Nanobody design against polynucleotide kinase

The target is polynucleotide kinase, an enzyme that phosphorylates the 5′ ends of nucleic acids. The sequence used here may cover only one domain.

Target sequence: MSKWGGRRAARLRAATLEAYGTTCHLCGRPGADSADHLIPRALGGPDTLDNLRPAHLACNQRRGTGATGHQVTVVCGPPAAGKTTFIHEHAKPGDVVIDFDALAVALQLPGASTHDHPDGVPHVAAAARTAAIAAATGPRGRARVWLVDTQPTPKRLGSYRARGWRVVTIDPGRDVVMARMGERPPRALEAVARWYDGVEQVATPSSDPSRDW

The starting binder is a 126-residue nanobody: QVQLVESGGGLVQAGGSLRLSCAVSGRIFSGSVIGWFRQAPGKEREFVATILWDDDLTLYADSVKGRFTISRDTAKNMVFLQMNSLKIEDTALYYCAVNNGPTYTLTRGHSAYDYWGQGTQVTVSS

The predicted pose of the binder on its target:
């Protein structure tokens, strides 16, 4: 991989700022003074204007491989896979955990179900999840982040990887998941089937709030 | 191609400990997972534990959680299973297996694992 630096990097930085302005694409504030790769060089991203955007040097450096305390791990897997337990076993005090169901419960009175939310709650929880992701993974985020995303679309999965986020799937197997489901409602069983079989039209709440549904 | 050789099995008293090793020959790709499975006589092959090769993220069967620890040494191309507080029902032939490729999936489904060792016997006596 060719070295990023020197006169070439300076020319591309200047060209990037000229082409796209000085609004930092990472934080949205003016005063960007560097060029950031949309697809990281570590993932094969080219040093071209279509793959460069303005960023503050500080914001760009916080995203670099040397930035400490800002690791994002996306945890995927079917319902009842044990994603929360997995996170608790690997997360440390101070880590931020972003989980749609946990947010939905927090928005309701005490004793709310973790898996069966009243009709008005999912929309608000999805908005809260989106805001939490933006805040935790933006330039002011200092904590490691654990993001629960049960079944990301291929586009969503590609976006996570392009950002350099770690993506891990927990699959304890259908038999284990089904044993853990026990007395759960029929739509939870349909969600498991969707995850393992790819069954269309499974009635499962979307875990991808960027799709606006 | 990847080949796996297990070692460290043997006879041990209930309550005792044993450490299994899995030596992997060949290249293990980023995103691969390496796991331990076991099979007792007359039973189906059972998942024990799995670990992501390029990170210490793990998944355990409920029956061994808290007693067994999977680990790996990427420099030596090895995976280990530390088995503590052994029970008679842990008696089995233990297999090391790898799902070699960029899957990043911690799975207990044995059909997802491409390459298997020949196994090492663990016998727990009372």
């Amino acid at each position: 991989m060719s070295k990023w630096g020197g006169r070439r990097a300076a020319r591309l930085r200047a060209a990037t700022l000229e082409a796209y302005g000085t609004t930092c694409h990472l934080c949205g504030r003016p005063g960007a003074d560097s060029a950031d790769h949309l697809i990281p060089r570590a993932l094969g991203g080219p040093d071209t204007l279509d793959n460069l955007r303005p960023a503050h040097l500080a914001c760009n450096q916080r995203r670099g491989t040397g930035a400490t305390g800002h690791q994002v791990t996306v945890v995927c897997g079917p319902p009842a896979a044990g994603k929360t337990t997995f996170i608790h076993e690997h997360a440390k005090p101070g880590d931020v955990v972003i989980d749609f169901d946990a947010l939905a419960v927090a928005l309701q009175l005490p004793g709310a179900s973790t898996h069966d939310h009243p009709d008005g709650v999912p929309h608000v929880a999805a908005a809260a999840r989106t805001a939490a992701i933006a805040a935790a993974t933006g330039p002011r985020g200092r904590a490691r982040v654990w993001l629960v995303d049960t079944q990301p679309t291929p586009k969503r999965l590609g976006s996570y990887r392009a950002r350099g986020w770690r993506v891990v799937t927990i699959d304890p197997g259908r038999d284990v998941v089904m044993a853990r489901m026990g007395e759960r409602p029929p739509r939870a069983l349909e969600a498991v089937a969707r995850w393992y079989d790819g069954v269309e039209q499974v009635a499962t709440p979307s875990s991808d709030p960027s799709r606006d549904w | 191609q990847v080949q796996l050789v297990e070692s460290g099995g043997g006879l041990v008293q209930a309550g005792g400990s044993l450490r299994l090793s899995c030596a992997v020959s060949g290249r293990i790709f980023s995103g691969s997972v390496i796991g331990w499975f076991r099979q007792a006589p007359g039973k189906e092959r059972e998942f024990v534990a799995t670990i992501l090769w390029d990170d210490d993220l793990t998944l355990y069967a409920d029956s061994v959680k808290g007693r067994f620890t999977i680990s790996r040494d990427t420099a030596k191309n090895m995976v280990f299973l530390q088995m503590n507080s052994l029970k008679i029902e842990d008696t089995a032939l233990y297999y090391c297996a790898v799902n070699n490729g960029p899957t990043y999936t911690l799975t207990r489904g044995h059909s997802a694992y491409d390459y298997w060792g020949q196994g090492t016997q663990v016998t727990v006596s009372s």

Residues are numbered sequentially along each chain, without an antibody numbering scheme. All structures and effects on binding described here come from computational prediction, and none has been measured in a laboratory.

The site includes a target strand running from Arg166 to Asp171, nearby Trp146, and a helix bearing Phe86, Glu89 and His90. In the starting model, the binder's CDR3 runs along the strand and its CDR2 meets the helix. Each candidate is made from the parent sequence, the best design up to that point, and compared with it.

1. Asp55Thr with Leu106Val is expected to reduce affinity. In the parent sequence, CDR2 Asp55 forms a salt bridge with target Arg166, while CDR3 Leu106 rests against target Phe86, Val168 and Ile170 and makes backbone hydrogen bonds with Thr169 and Asp171. Threonine removes the charge and valine shortens the hydrophobic side chain. The candidate has no reliable placement on the target, and neither mutation can be singled out. Both are dropped.

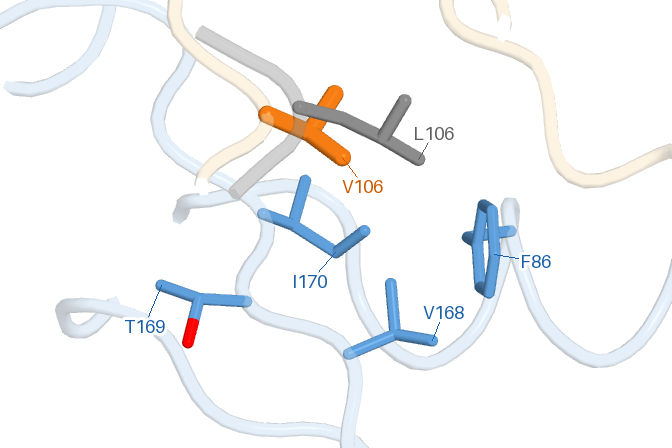
Leu106Val overlaid on the parent's pose near target Phe86, Val168 and Ile170, with the old side chain gray, the new one orange and target residues blue. In every panel, a dashed line is a polar contact in that particular model; only those that persist from model to model count as bonds in the text.

2. Leu106Trp comes out behind in the prediction, and Leu106 stays. Tryptophan is also hydrophobic, but its rigid double ring may be too bulky for the space that leucine fills among target Phe86, Val168 and Ile170. This is an inference, since the model finds no dependable binding arrangement.

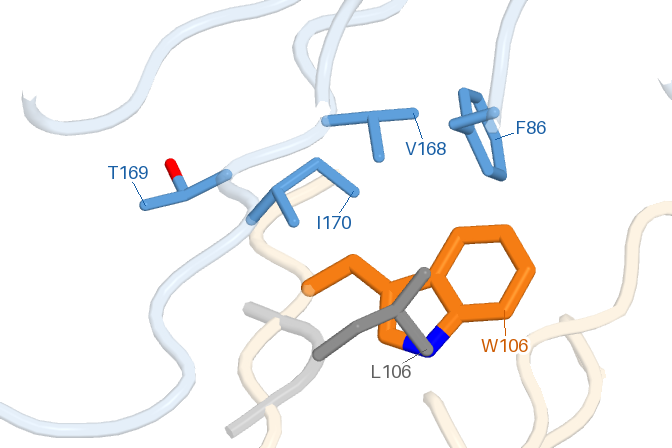
Leu106Trp beside target Phe86, Val168, Thr169 and Ile170.

3. Leu57Ile is expected to reduce affinity sharply and is discarded. Leu57, in CDR2, nestles among target Phe86, His90, Trp146, Arg166 and Val168. Isoleucine is the same size but branches closer to the backbone, so shape probably matters here as well as hydrophobicity. The new contacts cannot be read, because the docking is uncertain.

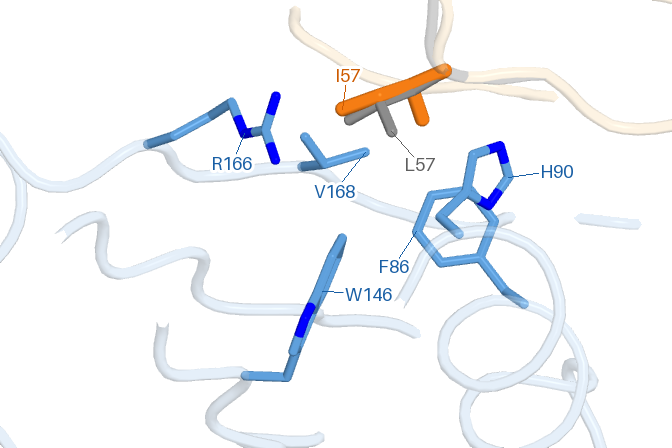
Leu57Ile overlaid on the parent's pose among target Phe86, His90, Trp146, Arg166 and Val168.

4. Leu106Val, now on its own, falls behind in the prediction and is not kept. The model again fails to place the binder with confidence, so this mutation is unfavorable even with Asp55 intact. Valine may be too short to reach across target Phe86, Val168 and Ile170 as leucine does.

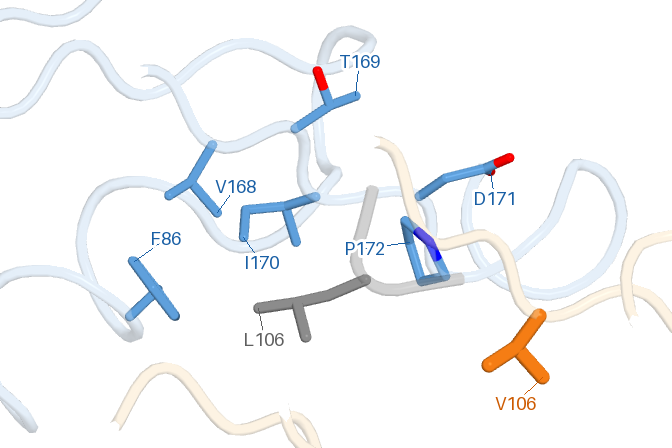
Leu106Val overlaid on the parent's pose near target Phe86 and the stretch from Val168 to Pro172.

5. Thr58Ser leaves predicted affinity about unchanged, and the parent sequence stands. This CDR2 residue hydrogen-bonds to target His90 through its backbone, and serine preserves that bond although the pose shifts. Threonine's methyl group seems to contribute little.

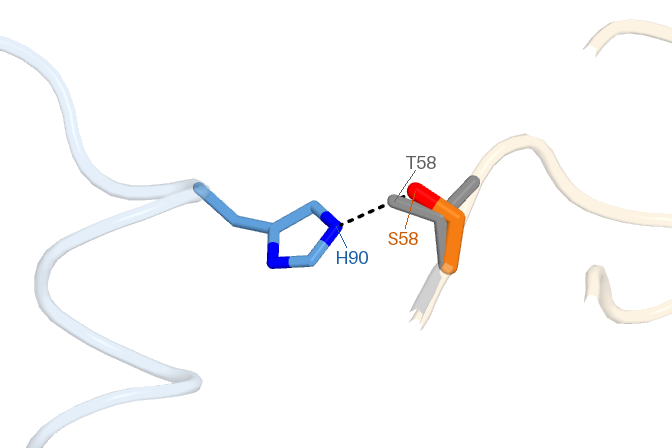
Thr58Ser near target His90, with the old binder overlaid on the new pose.

6. Ser30Asn with Thr58Ala comes out ahead in the prediction and becomes the parent sequence. Ser30, in CDR1, has no consistent target contact, whereas the longer asparagine reaches target Pro40. Ala58 keeps the backbone hydrogen bond to target His90, showing that this bond needs no side-chain hydroxyl. The pose shifts, and binder Leu52 comes against target Val168. The gain cannot be assigned to either mutation alone.

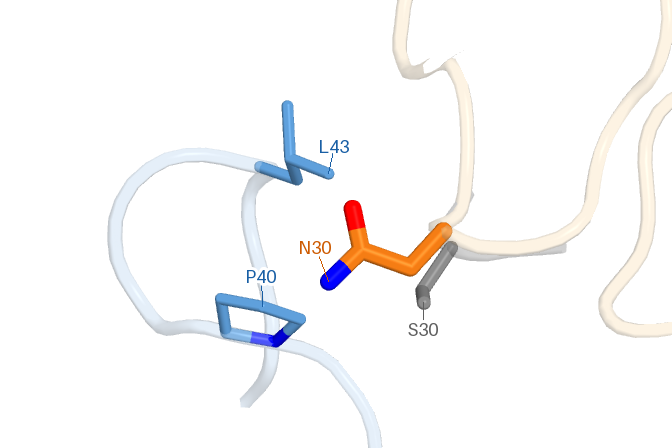
Ser30Asn near target Pro40 and Leu43, with the old binder overlaid on the new pose.

7. With Leu106His, affinity is expected to drop steeply, so leucine is retained. Histidine brings a polar ring to a position that faces a hydrophobic patch around target Phe86 and Ile170, where its nitrogens would probably lack hydrogen-bond partners. No trustworthy pose emerges to confirm this.

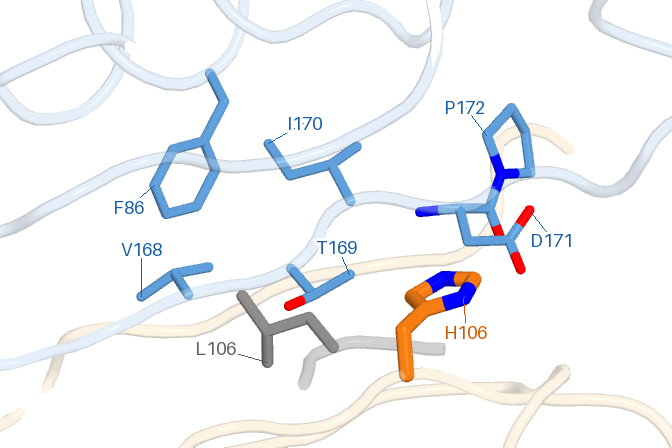
Leu106His near target Phe86 and the stretch from Val168 to Pro172.

8. Thr103Glu is expected to enhance affinity and is carried forward. Thr103, in CDR3, makes no lasting contact, but the longer, negatively charged glutamate forms salt bridges with target Arg29 and Arg161. As the pose shifts, binder Phe29 settles against target Cys27 and Gly28, and binder Asn30 makes a backbone hydrogen bond with target Leu26. Binder Leu52 loses target Val168. The benefit plausibly comes from both the charge pairing and the new CDR1 contacts.

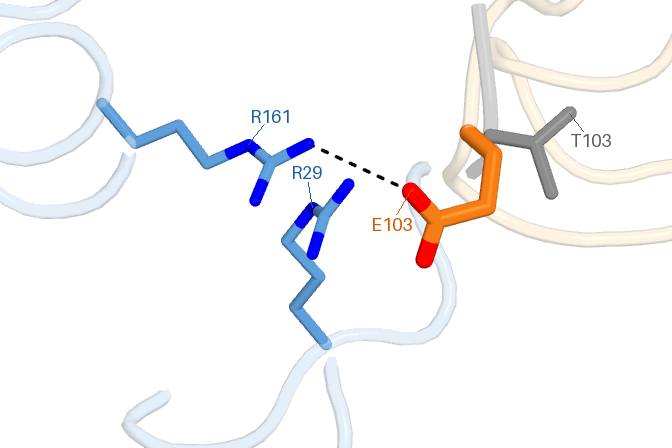
Thr103Glu with target Arg29 and Arg161, the old binder overlaid on the new pose.

9. Leu57Asp with Leu106Phe lands far behind in the prediction, and neither is kept. In the parent sequence, Leu57 lies against target Phe86, His90 and Trp146, and Leu106 against Phe86 and Ile170. Aspartate puts a charge into an aromatic setting, while phenylalanine adds a bulky ring. Either could account for the loss of a well-defined pose.

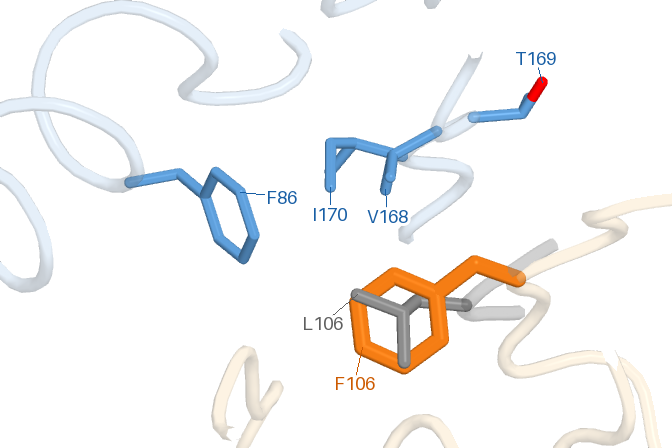
Leu106Phe overlaid on the parent's pose near target Phe86, Val168, Thr169 and Ile170.

10. Asp56Trp with Gly101Glu is expected to reduce affinity greatly, and both are dropped. CDR2 Asp56 only grazes target His90, and tryptophan makes fuller contact with it. CDR3 Gly101 brushes target Cys27, whereas glutamate finds no stable partner. The pose shifts and binder Leu57 gains target Arg166, but Phe29 and Asn30 lose their hold on the target loop from Leu26 to Gly28. That loss may outweigh the added contacts, though which mutation causes it is unresolved.

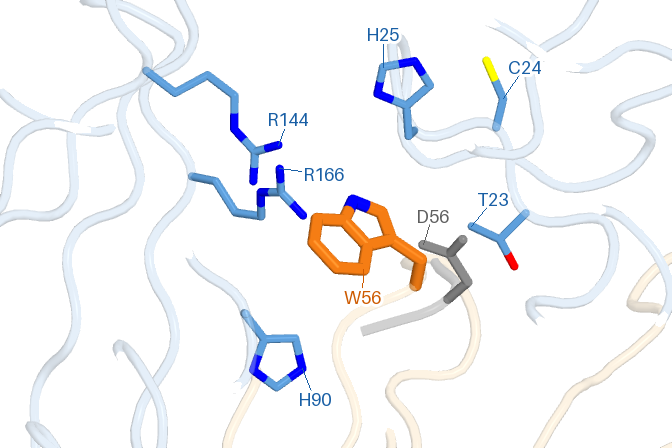
Asp56Trp near target His25, His90, Arg144 and Arg166, with the old binder overlaid on the new pose.

11. Glu103Thr with Leu106Ile comes out far behind in the prediction, leaving the parent sequence unchanged. Ile106 keeps leucine's hydrophobic contacts and backbone hydrogen bonds, and also touches target Val168. Thr103 gives up the salt bridges to target Arg29 and Arg161. In the shifted pose, binder Leu57 gains target Arg166, while the CDR1 contacts with target Leu26 to Gly28 disappear. This largely undoes candidate 8, making the reversion a likely contributor, but isoleucine's own effect is not isolated.

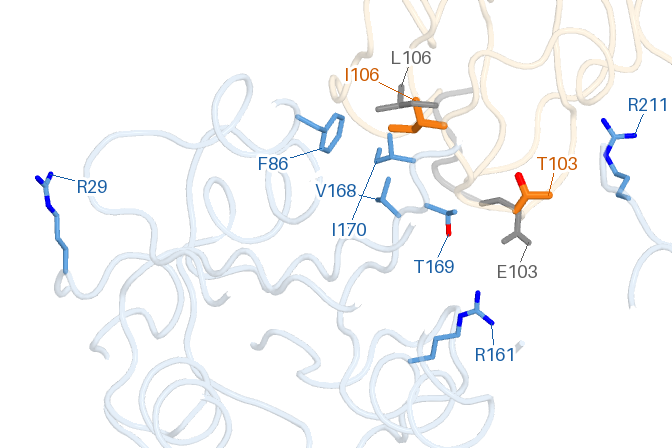
Leu106Ile and Glu103Thr with target Arg29, Phe86, Arg161, Val168 and Ile170.

12. Gly109Arg moves ahead in the prediction and joins the parent sequence. Gly109, in CDR3, has no regular target contact, whereas arginine forms a salt bridge with target Asp171, a residue already hydrogen-bonded by the loop. Neighboring binder Arg108 loses its contact with target Val176, a cost that the new charge pair appears to outweigh.

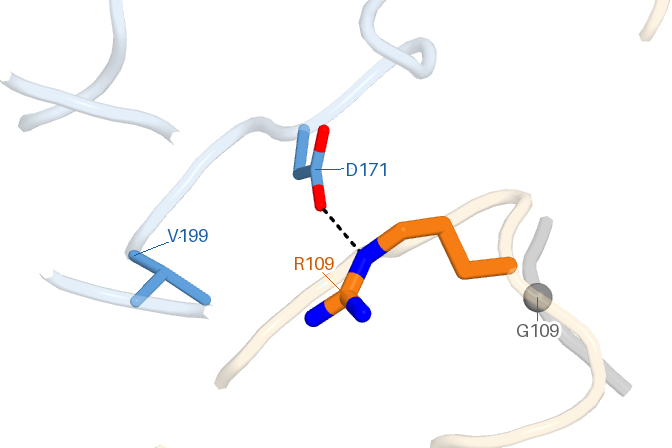
Gly109Arg near target Asp171 and Val199.

13. Phe29Tyr comes out about level in the prediction and is not adopted. The CDR1 ring stays against target Cys27 and Gly28, and tyrosine also touches His25. The hydroxyl seems to be tolerated, but the extra contact brings no evident benefit.

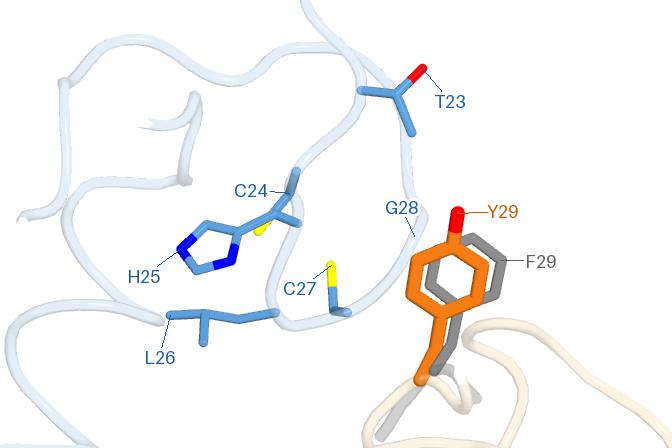
Phe29Tyr beside the target stretch from Thr23 to Gly28.

14. Leu57Ile, applied to the current parent sequence, is again expected to reduce affinity sharply and is discarded. This time the contacts are visible: isoleucine keeps target Phe86 and His90 but loses Trp146. The backbone hydrogen bonds from binder Ala58 to target His90 and from binder Pro102 to target Arg29 also vanish. Leucine's shape apparently lets it reach Trp146 while keeping the surrounding loops seated.

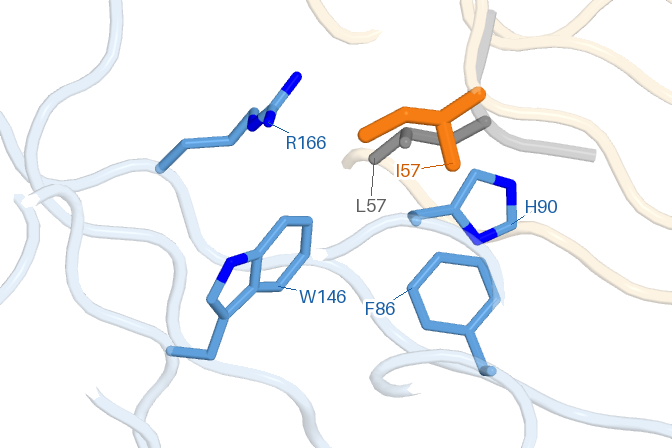
Leu57Ile among target Phe86, His90, Trp146 and Arg166.

15. Arg108Ala is expected to enhance affinity and is kept. In CDR3, alanine preserves both the backbone hydrogen bond with target Asp171 and the contact with Pro172, so neither needs the long side chain. Framework Asp62 regains the salt bridge with target Arg180 that it has in the starting model. Arg108 lies near Arg180 in that model, so removing its positive charge may ease repulsion and favor the Asp62 pairing.

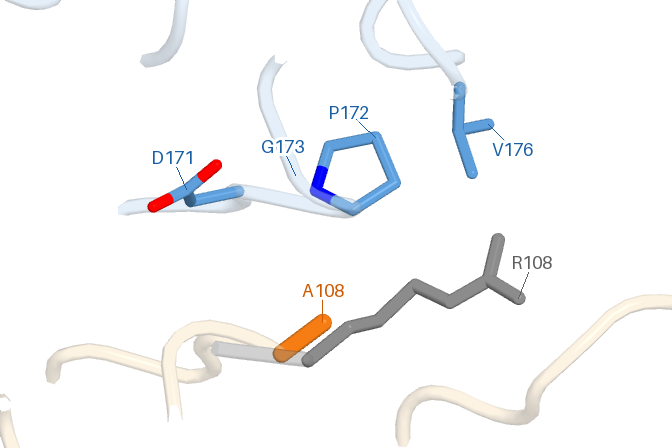
Arg108Ala near target Asp171, Pro172, Gly173 and Val176.

Candidate 15 is the best design overall, carrying Ser30Asn, Thr58Ala, Thr103Glu, Arg108Ala and Gly109Arg. It comes out far ahead of the starting nanobody in the prediction, and its interface is modelled with confidence.

Final sequence: QVQLVESGGGLVQAGGSLRLSCAVSGRIFNGSVIGWFRQAPGKEREFVATILWDDDLALYADSVKGRFTISRDTAKNMVFLQMNSLKIEDTALYYCAVNNGPEYTLTARHSAYDYWGQGTQVTVSS

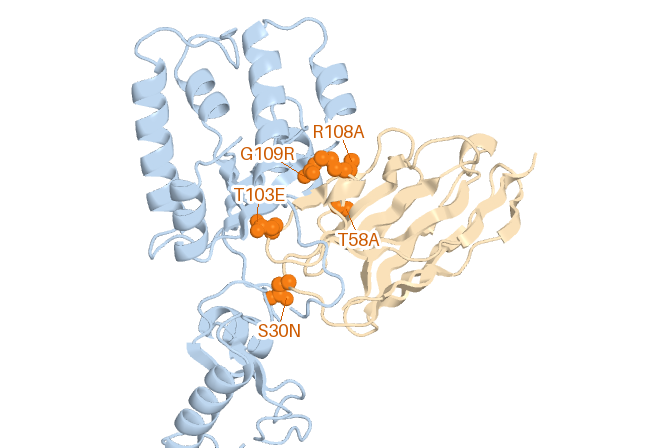
The final complex, with the target pale blue, the binder pale orange and the side chains that differ from the start shown as orange spheres.

The predictions favor a binder whose CDR3 pairs backbone to backbone with target Thr169 and Asp171, through positions 104, 106 and 108, with leucines at 57 and 106 flanking target Phe86. Leu57 also reaches His90 and Trp146, and Leu106 reaches Ile170. Position 58 bonds through its backbone and accepts a small side chain. In CDR1, phenylalanine or tyrosine at 29 suits the target loop around Cys27, with Asn30 bonding to target Leu26.

Around this core, the predictions favor complementary charges: glutamate at 103 for target Arg161, arginine at 109 for target Asp171, and alanine in place of arginine at 108. The final model also pairs binder Asp54 and Asp55 with target Arg166, Asp62 with Arg180, and Lys65 with Glu89, though these pairs are not tested individually. The changes to avoid are isoleucine at 57, smaller, bulkier or polar replacements at 106, and mutations that trade the CDR1 contacts or the Glu103 charge for extra hydrophobic contact elsewhere.